The bacterial DUF2283 domain-containing protein poses a mixed chemical problem. Its site sets exposed strands and aromatic rings beside loops rich in acids, so a binder must cover greasy surface while satisfying charges and backbone groups that would otherwise face water.

Our target: MKKPKVSFRPYGGSGPLSIHWYDAFGDAEEAVRGEGVCWYSPRGEILAVEFDDVDFSSDDQTLELKDGSIVHIKVKEGRVHTDLRQPSVDTAKERRAR

Our starting antibody Fv: VH: QVQLQESGPGLVKPSQTLSLTCTVSGYSITSRVDLNWIRQHPGKGLEWIGYIYRGGSTSYNPSLKSRVTISRDTSKNQFSLKLSSVTAADTAVYYCARLGFLGDYWGQGTLVTVSS VL: DVVMTQSPLSLPVTLGQPASISCRSSQSLVSEDVENPLEWFQQRPGQSPRLLIYGDSPRASGVPDRFSGSGSGTDFTLKISRVEAEDVGVYYCYQFVDDQLTFGQGTKLEIK

Every structure and change in binding here is a prediction rather than a measurement. Binder residues carry HC or LC, for heavy or light chain, and are numbered sequentially along each; unprefixed residues belong to the target. We compare each variant with the baseline, the best design so far.

## Variant 1: LC 61

LC S61->D, in CDR-L2, has a neutral influence on predicted binding. The serine's hydrogen bond to target D27 disappears, and aspartate finds no steady partner. That bond seems dispensable, though contacts gained elsewhere may compensate. We keep serine.

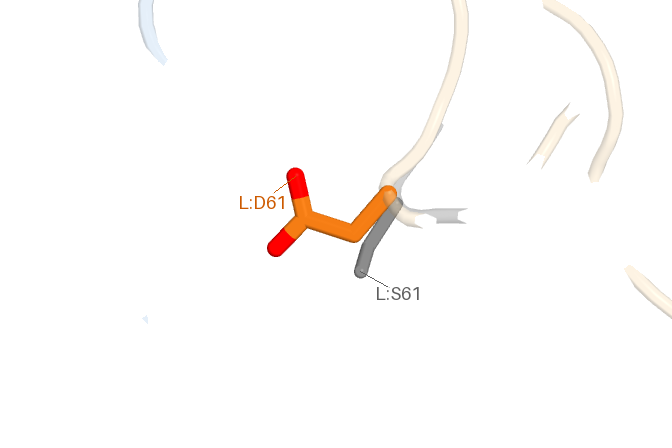
LC S61->D, with the old side chain gray and the new orange; target residues, blue in these close-ups, are too distant to appear. Throughout, dashed lines are the polar contacts of just the one model drawn; the description keeps to bonds found in a majority of the models.

## Variant 2: HC 102

The predicted affinity of the HC L102->K variant comes out far ahead. In CDR-H3, leucine rests against target W39; lysine instead forms salt bridges with E30 and D52. Pairing with two acids plausibly pays in this setting. This becomes the baseline.

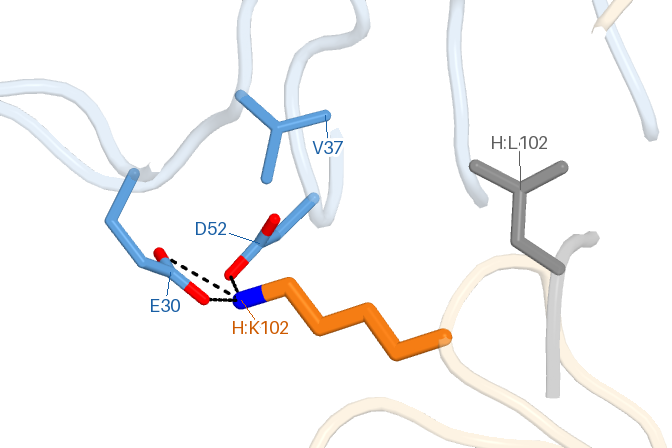
HC L102->K with target E30, V37 and D52.

## Variant 3: HC 53

HC Y53->F appears, in the model, to impair binding. This CDR-H2 ring still lies against target Y11 and S14, but without its hydroxyl it loses the hydrogen bond to D53, the likely cost. Tyrosine stays.

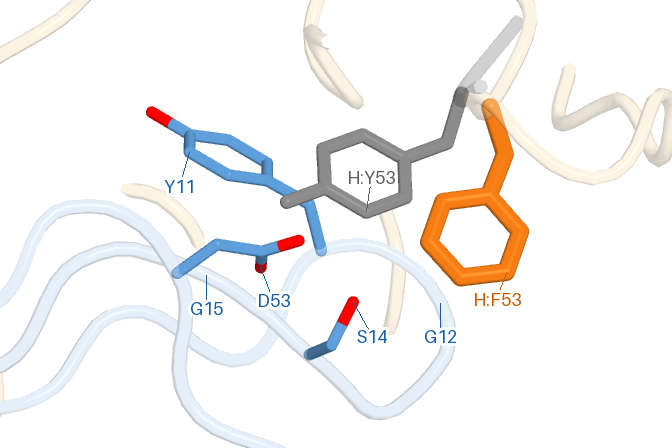
HC Y53->F with target Y11, S14 and D53.

## Variant 4: LC 37

Our model estimates that LC P37->H sharply diminishes binding. Histidine keeps proline's CDR-L1 contacts with target S7, F8 and R9, and adds hydrogen bonds to S7, S18 and the F8 backbone. Those gains don't explain the result; perhaps the loop needs proline's rigidity. We retain it.

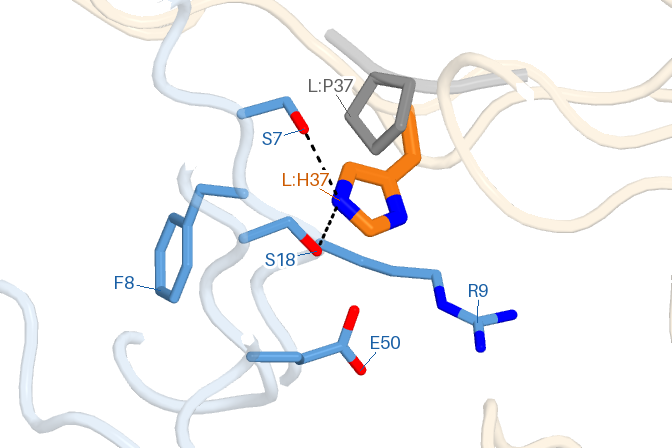
LC P37->H with target S7, F8, R9 and S18.

## Variant 5: HC 102, LC 39 and LC 58

Carrying HC K102->A, LC E39->D and LC P58->I, the binder forms a stronger predicted interaction than the baseline. Alanine gives up both salt bridges, but touches target W39 and bonds to E50 through its backbone. The shorter acid keeps the bridge to R9, while isoleucine in CDR-L2 adds H20 to proline's contacts with A24 and W39.

We cannot divide the credit, but a positive charge at HC 102 is evidently optional. All three mutations go forward.

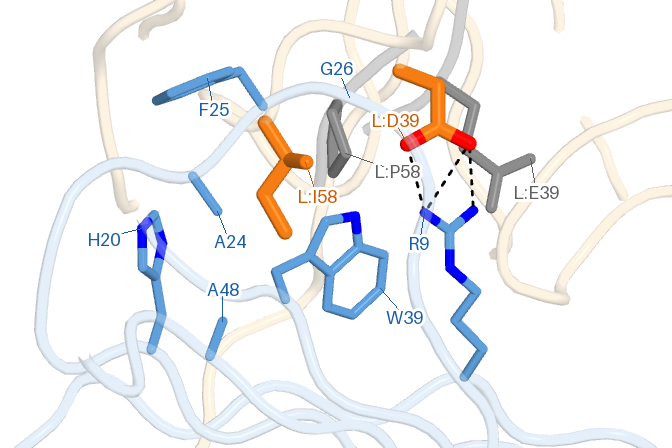
LC P58->I and LC E39->D with target R9, H20, A24 and W39.

## Variant 6: HC 57 and LC 94

Together, HC S57->R and LC Y94->M favor binding in the prediction. In CDR-H2, serine has no lasting contact, whereas the longer arginine reaches the backbone of target Y11. Methionine in CDR-L3 surrenders tyrosine's hydrogen bond to R9, and HC N36 gains one to Y11. Firmer anchoring of Y11 may be responsible, though neither mutation is tested alone. Both join the baseline.

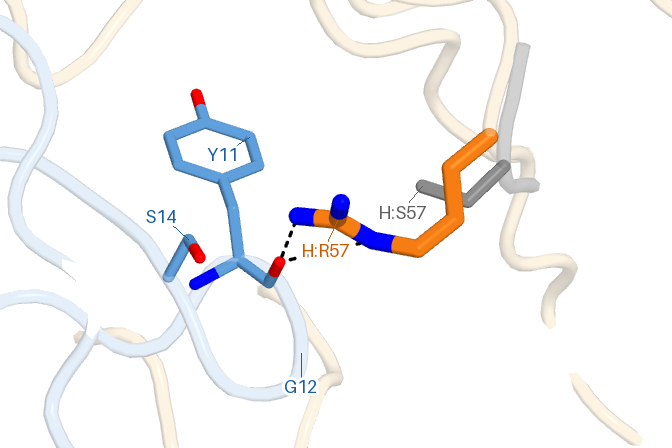
HC S57->R with target Y11, G12 and S14.

## Variant 7: HC 53, HC 54 and LC 54

With HC Y53->I, HC R54->Y and LC Y54->N, predicted affinity comes out far behind. Isoleucine loses target D53, and tyrosine replaces arginine's salt bridges to E35 and D53 with a hydrogen bond and packing at E35. The framework asparagine abandons R9, W39 and E50, and the pose shifts. Any of these losses could matter, and we keep the baseline.

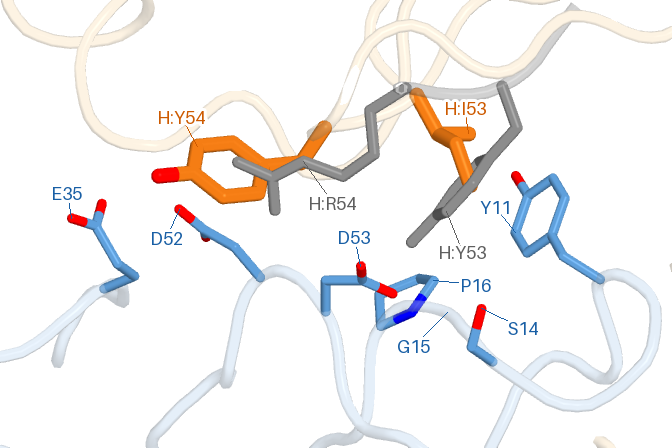
HC Y53->I and HC R54->Y with target Y11, E35 and D53.

## Variant 8: LC 34

LC V34->I appears to impair modelled binding severely. This CDR-L1 valine nestles among target V6, S7, F8, F56 and V80. Isoleucine keeps all but S7, yet neighboring LC V30 loses F8 and F56. One extra methylene may overfill a snug hydrophobic patch, so valine stays.

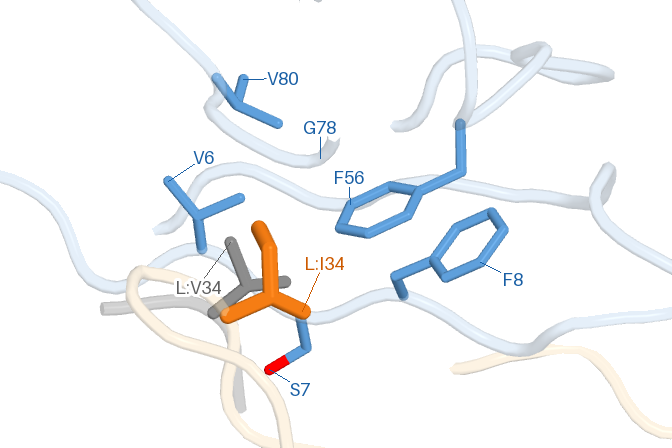
LC V34->I with target V6, F8, F56 and V80.

## Variant 9: HC 51, HC 99 and LC 34

We estimate that HC Y51->R, HC L99->I and LC V34->I greatly diminish binding. Arginine still touches target Y11 but drops tyrosine's bond to the G12 backbone. HC I99 loses leucine's backbone bond to Y11, and LC I34 again misses S7. Since the LC mutation is costly alone, we cannot judge the other two. None is kept.

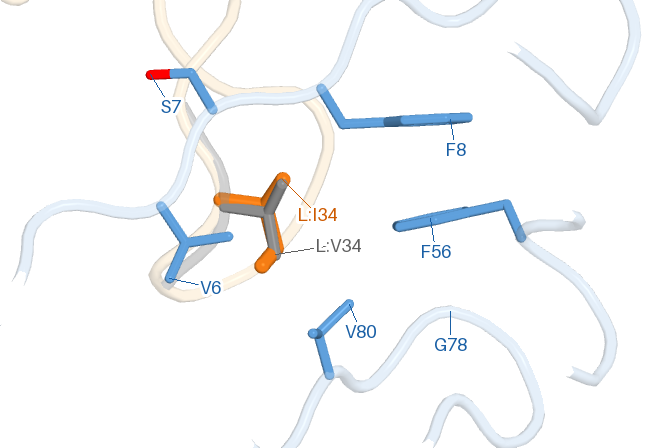
LC V34->I with target V6, S7, F8 and F56.

## Variant 10: HC 53

Carrying only HC Y53->I, the binder makes a far weaker predicted interaction. Isoleucine touches target D53 but loses both the hydrogen bond and the packing against Y11. The pose shifts, and salt bridges change partners. Alongside the phenylalanine result, this suggests that ring and hydroxyl both matter. We keep tyrosine.

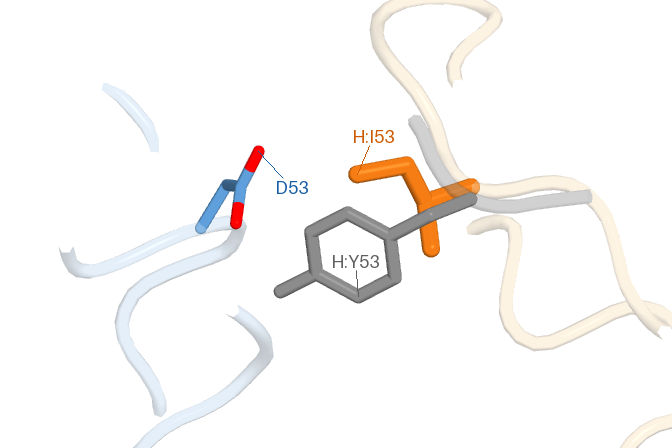
HC Y53->I with target D53.

## Variant 11: HC 34, LC 34 and LC 35

The combination of HC D34->E, LC V34->G and LC E35->N strongly disfavors predicted binding. Glutamate in CDR-H1 exchanges a hydrogen bond to target Y11 for simple contact. Glycine nearly vacates the hydrophobic patch, and asparagine keeps backbone pairing with V6 but loses F8 and K5. The pose moves. The emptied patch is one plausible cause, and we drop all three.

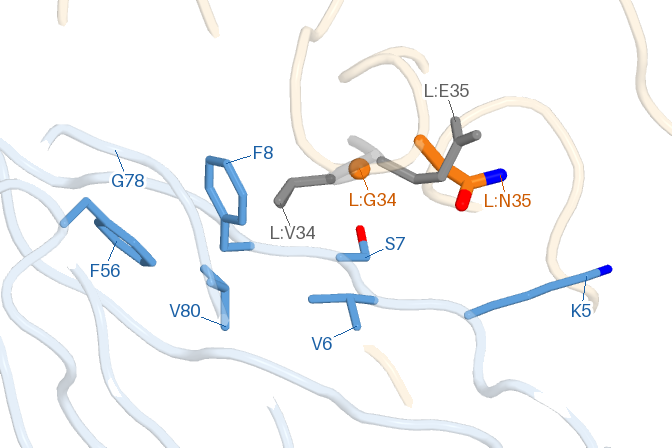
LC V34->G and LC E35->N with target K5, V6, F8 and F56.

## Variant 12: HC 32 and HC 102

For HC R32->K with HC A102->N, computed affinity falls far behind. Arginine in CDR-H1 bridges target E30 and D52; lysine holds only D52. Asparagine keeps the backbone bond to E50 but leaves W39 for V37. Two hydrogen bonds to Y11 also vanish, so the damage may spread beyond either position. The baseline stands.

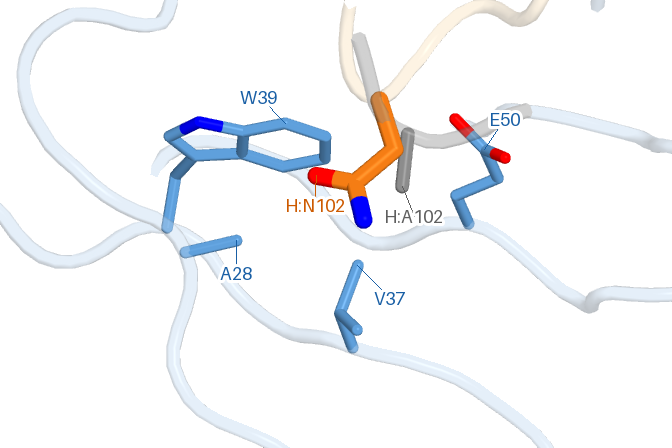
HC A102->N with target V37, W39 and E50.

## Variant 13: LC 99

LC D99->F appears to weaken predicted binding. In CDR-L3, aspartate hydrogen-bonds to the backbone of target G12. Phenylalanine lies against P10 and G12 but cannot make that bond, suggesting that this exposed backbone prefers a polar partner. Aspartate stays.

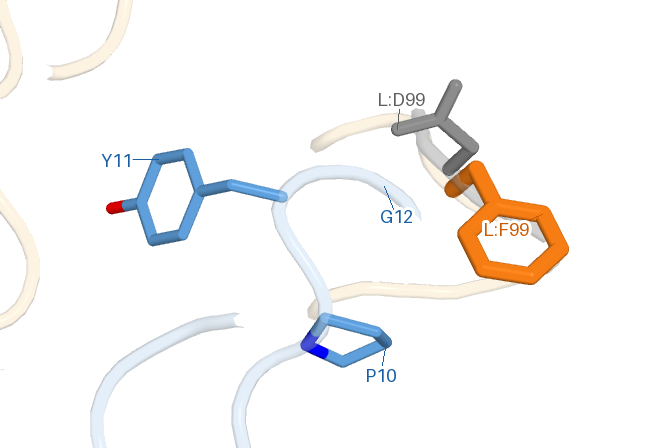
LC D99->F with target P10, Y11 and G12.

## Variant 14: LC 35

Our model estimates that LC E35->D leaves binding essentially unchanged. Both acids touch target K5 and pair with V6 and F8 backbone to backbone, an interaction that presumably cares little about side-chain length. We stay with glutamate.

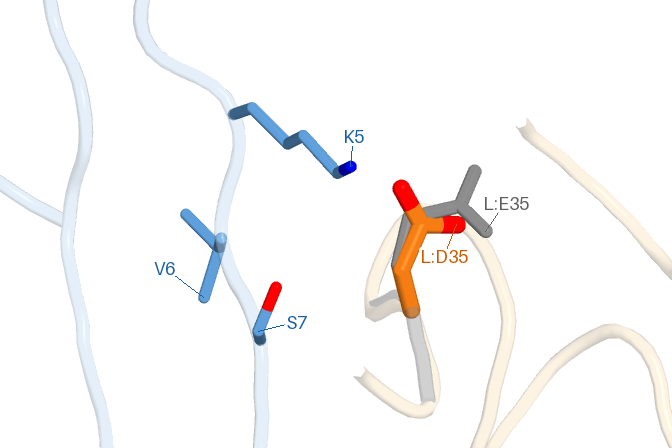
LC E35->D with target K5, V6 and S7.

## Variant 15: HC 32, HC 51 and LC 35

Carrying HC R32->K, HC Y51->S and LC E35->Y, the binder is predicted to hold the target less tightly. Lysine loses both salt bridges, only grazing target D52, and serine lets go of Y11 and G12. LC Y35 preserves the K5 contact and backbone pairing, so suspicion falls on the HC mutations. We adopt none.

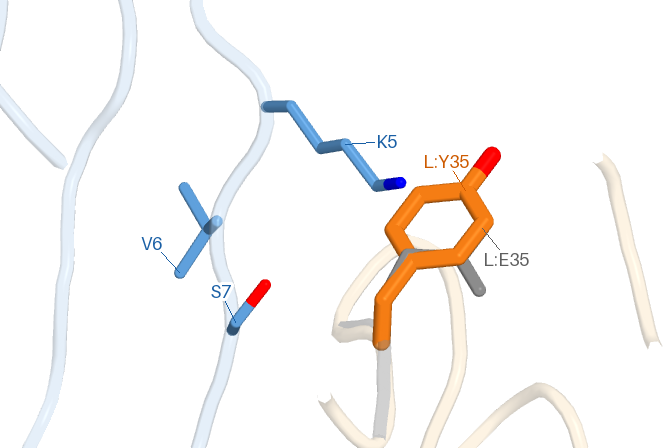
LC E35->Y with target K5, V6 and S7.

## Variant 16: HC 102 and LC 39

HC A102->R with LC D39->E strongly disfavors binding in the model. Arginine bridges target E30 and D52, as lysine did, but gives up alanine's contacts with W39 and E50. Glutamate still pairs with R9, while HC N36 and HC L99 lose their bonds to Y11. We cannot separate the mutations, but extra salt bridges clearly guarantee nothing. Both are set aside.

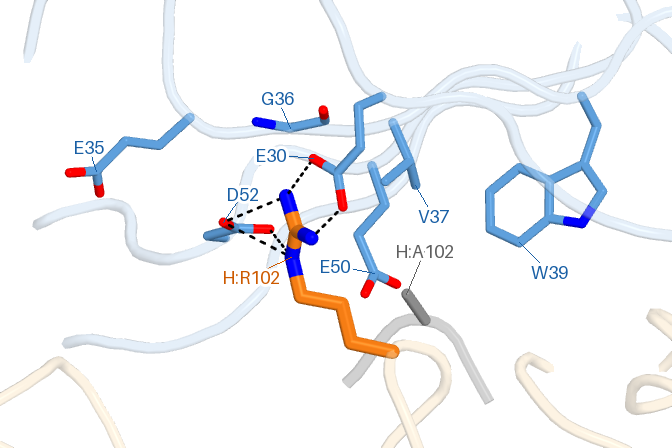
HC A102->R with target E30, G36, W39 and D52.

## Variant 17: LC 56 and LC 96

The predicted affinity of the LC D56->N, LC F96->W variant comes out behind. Asparagine in CDR-L2 loses the salt bridge to target K5. Tryptophan in CDR-L3 keeps R9 and Y11 and adds packing and a hydrogen bond at P10, but LC V30 and LC S31 slip off F56. Lost charge or added bulk could be responsible. We keep neither.

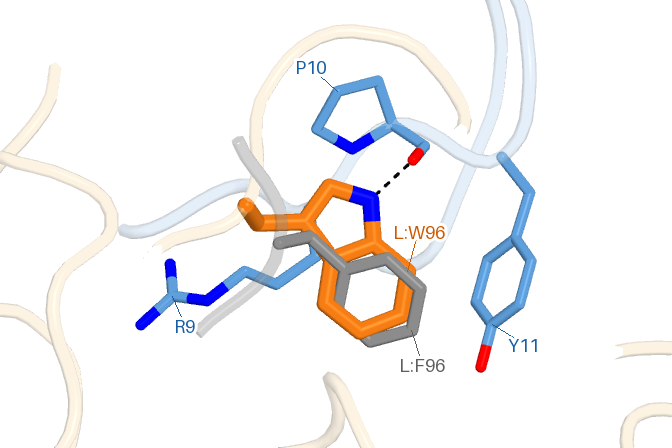
LC F96->W with target R9, P10 and Y11.

## What this target asks for

Our best design is variant 6, with a confidently modelled interface and predicted binding far better than the start. It carries HC S57->R, HC L102->A, LC E39->D, LC P58->I and LC Y94->M.

Its sequence: VH: QVQLQESGPGLVKPSQTLSLTCTVSGYSITSRVDLNWIRQHPGKGLEWIGYIYRGGRTSYNPSLKSRVTISRDTSKNQFSLKLSSVTAADTAVYYCARLGFAGDYWGQGTLVTVSS VL: DVVMTQSPLSLPVTLGQPASISCRSSQSLVSEDVENPLDWFQQRPGQSPRLLIYGDSIRASGVPDRFSGSGSGTDFTLKISRVEAEDVGVYYCMQFVDDQLTFGQGTKLEIK

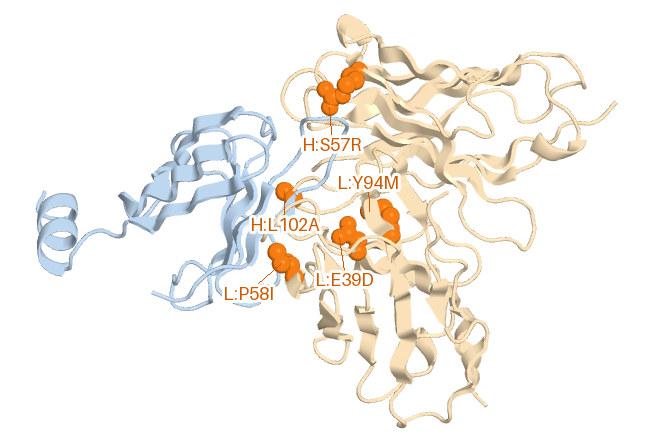
The final complex, with the target pale blue, the binder pale orange and side chains changed from the start as orange spheres.

The predictions favor surrounding target Y11 with aromatic rings and hydrogen bonds, above all tyrosine at HC 53, which also bonds to D53. They favor valine at LC 34 in the hydrophobic patch, proline at LC 37, and aspartate at LC 99 against the G12 backbone. LC 35 works mainly through its backbone and accepts either acid.

Evidence from combined mutations is less certain. It supports tyrosines at HC 51 and LC 54, arginines at HC 32 and HC 54 facing the acids, arginine at HC 57 reaching Y11, and aspartates at LC 39 and LC 56 facing R9 and K5. Beside W39, it favors alanine at HC 102 and isoleucine at LC 58.

Finally, the predictions advise against enlarging or emptying the snug CDR-L1 contacts, stripping polar groups from their partners, or buying new contacts at the expense of those around Y11.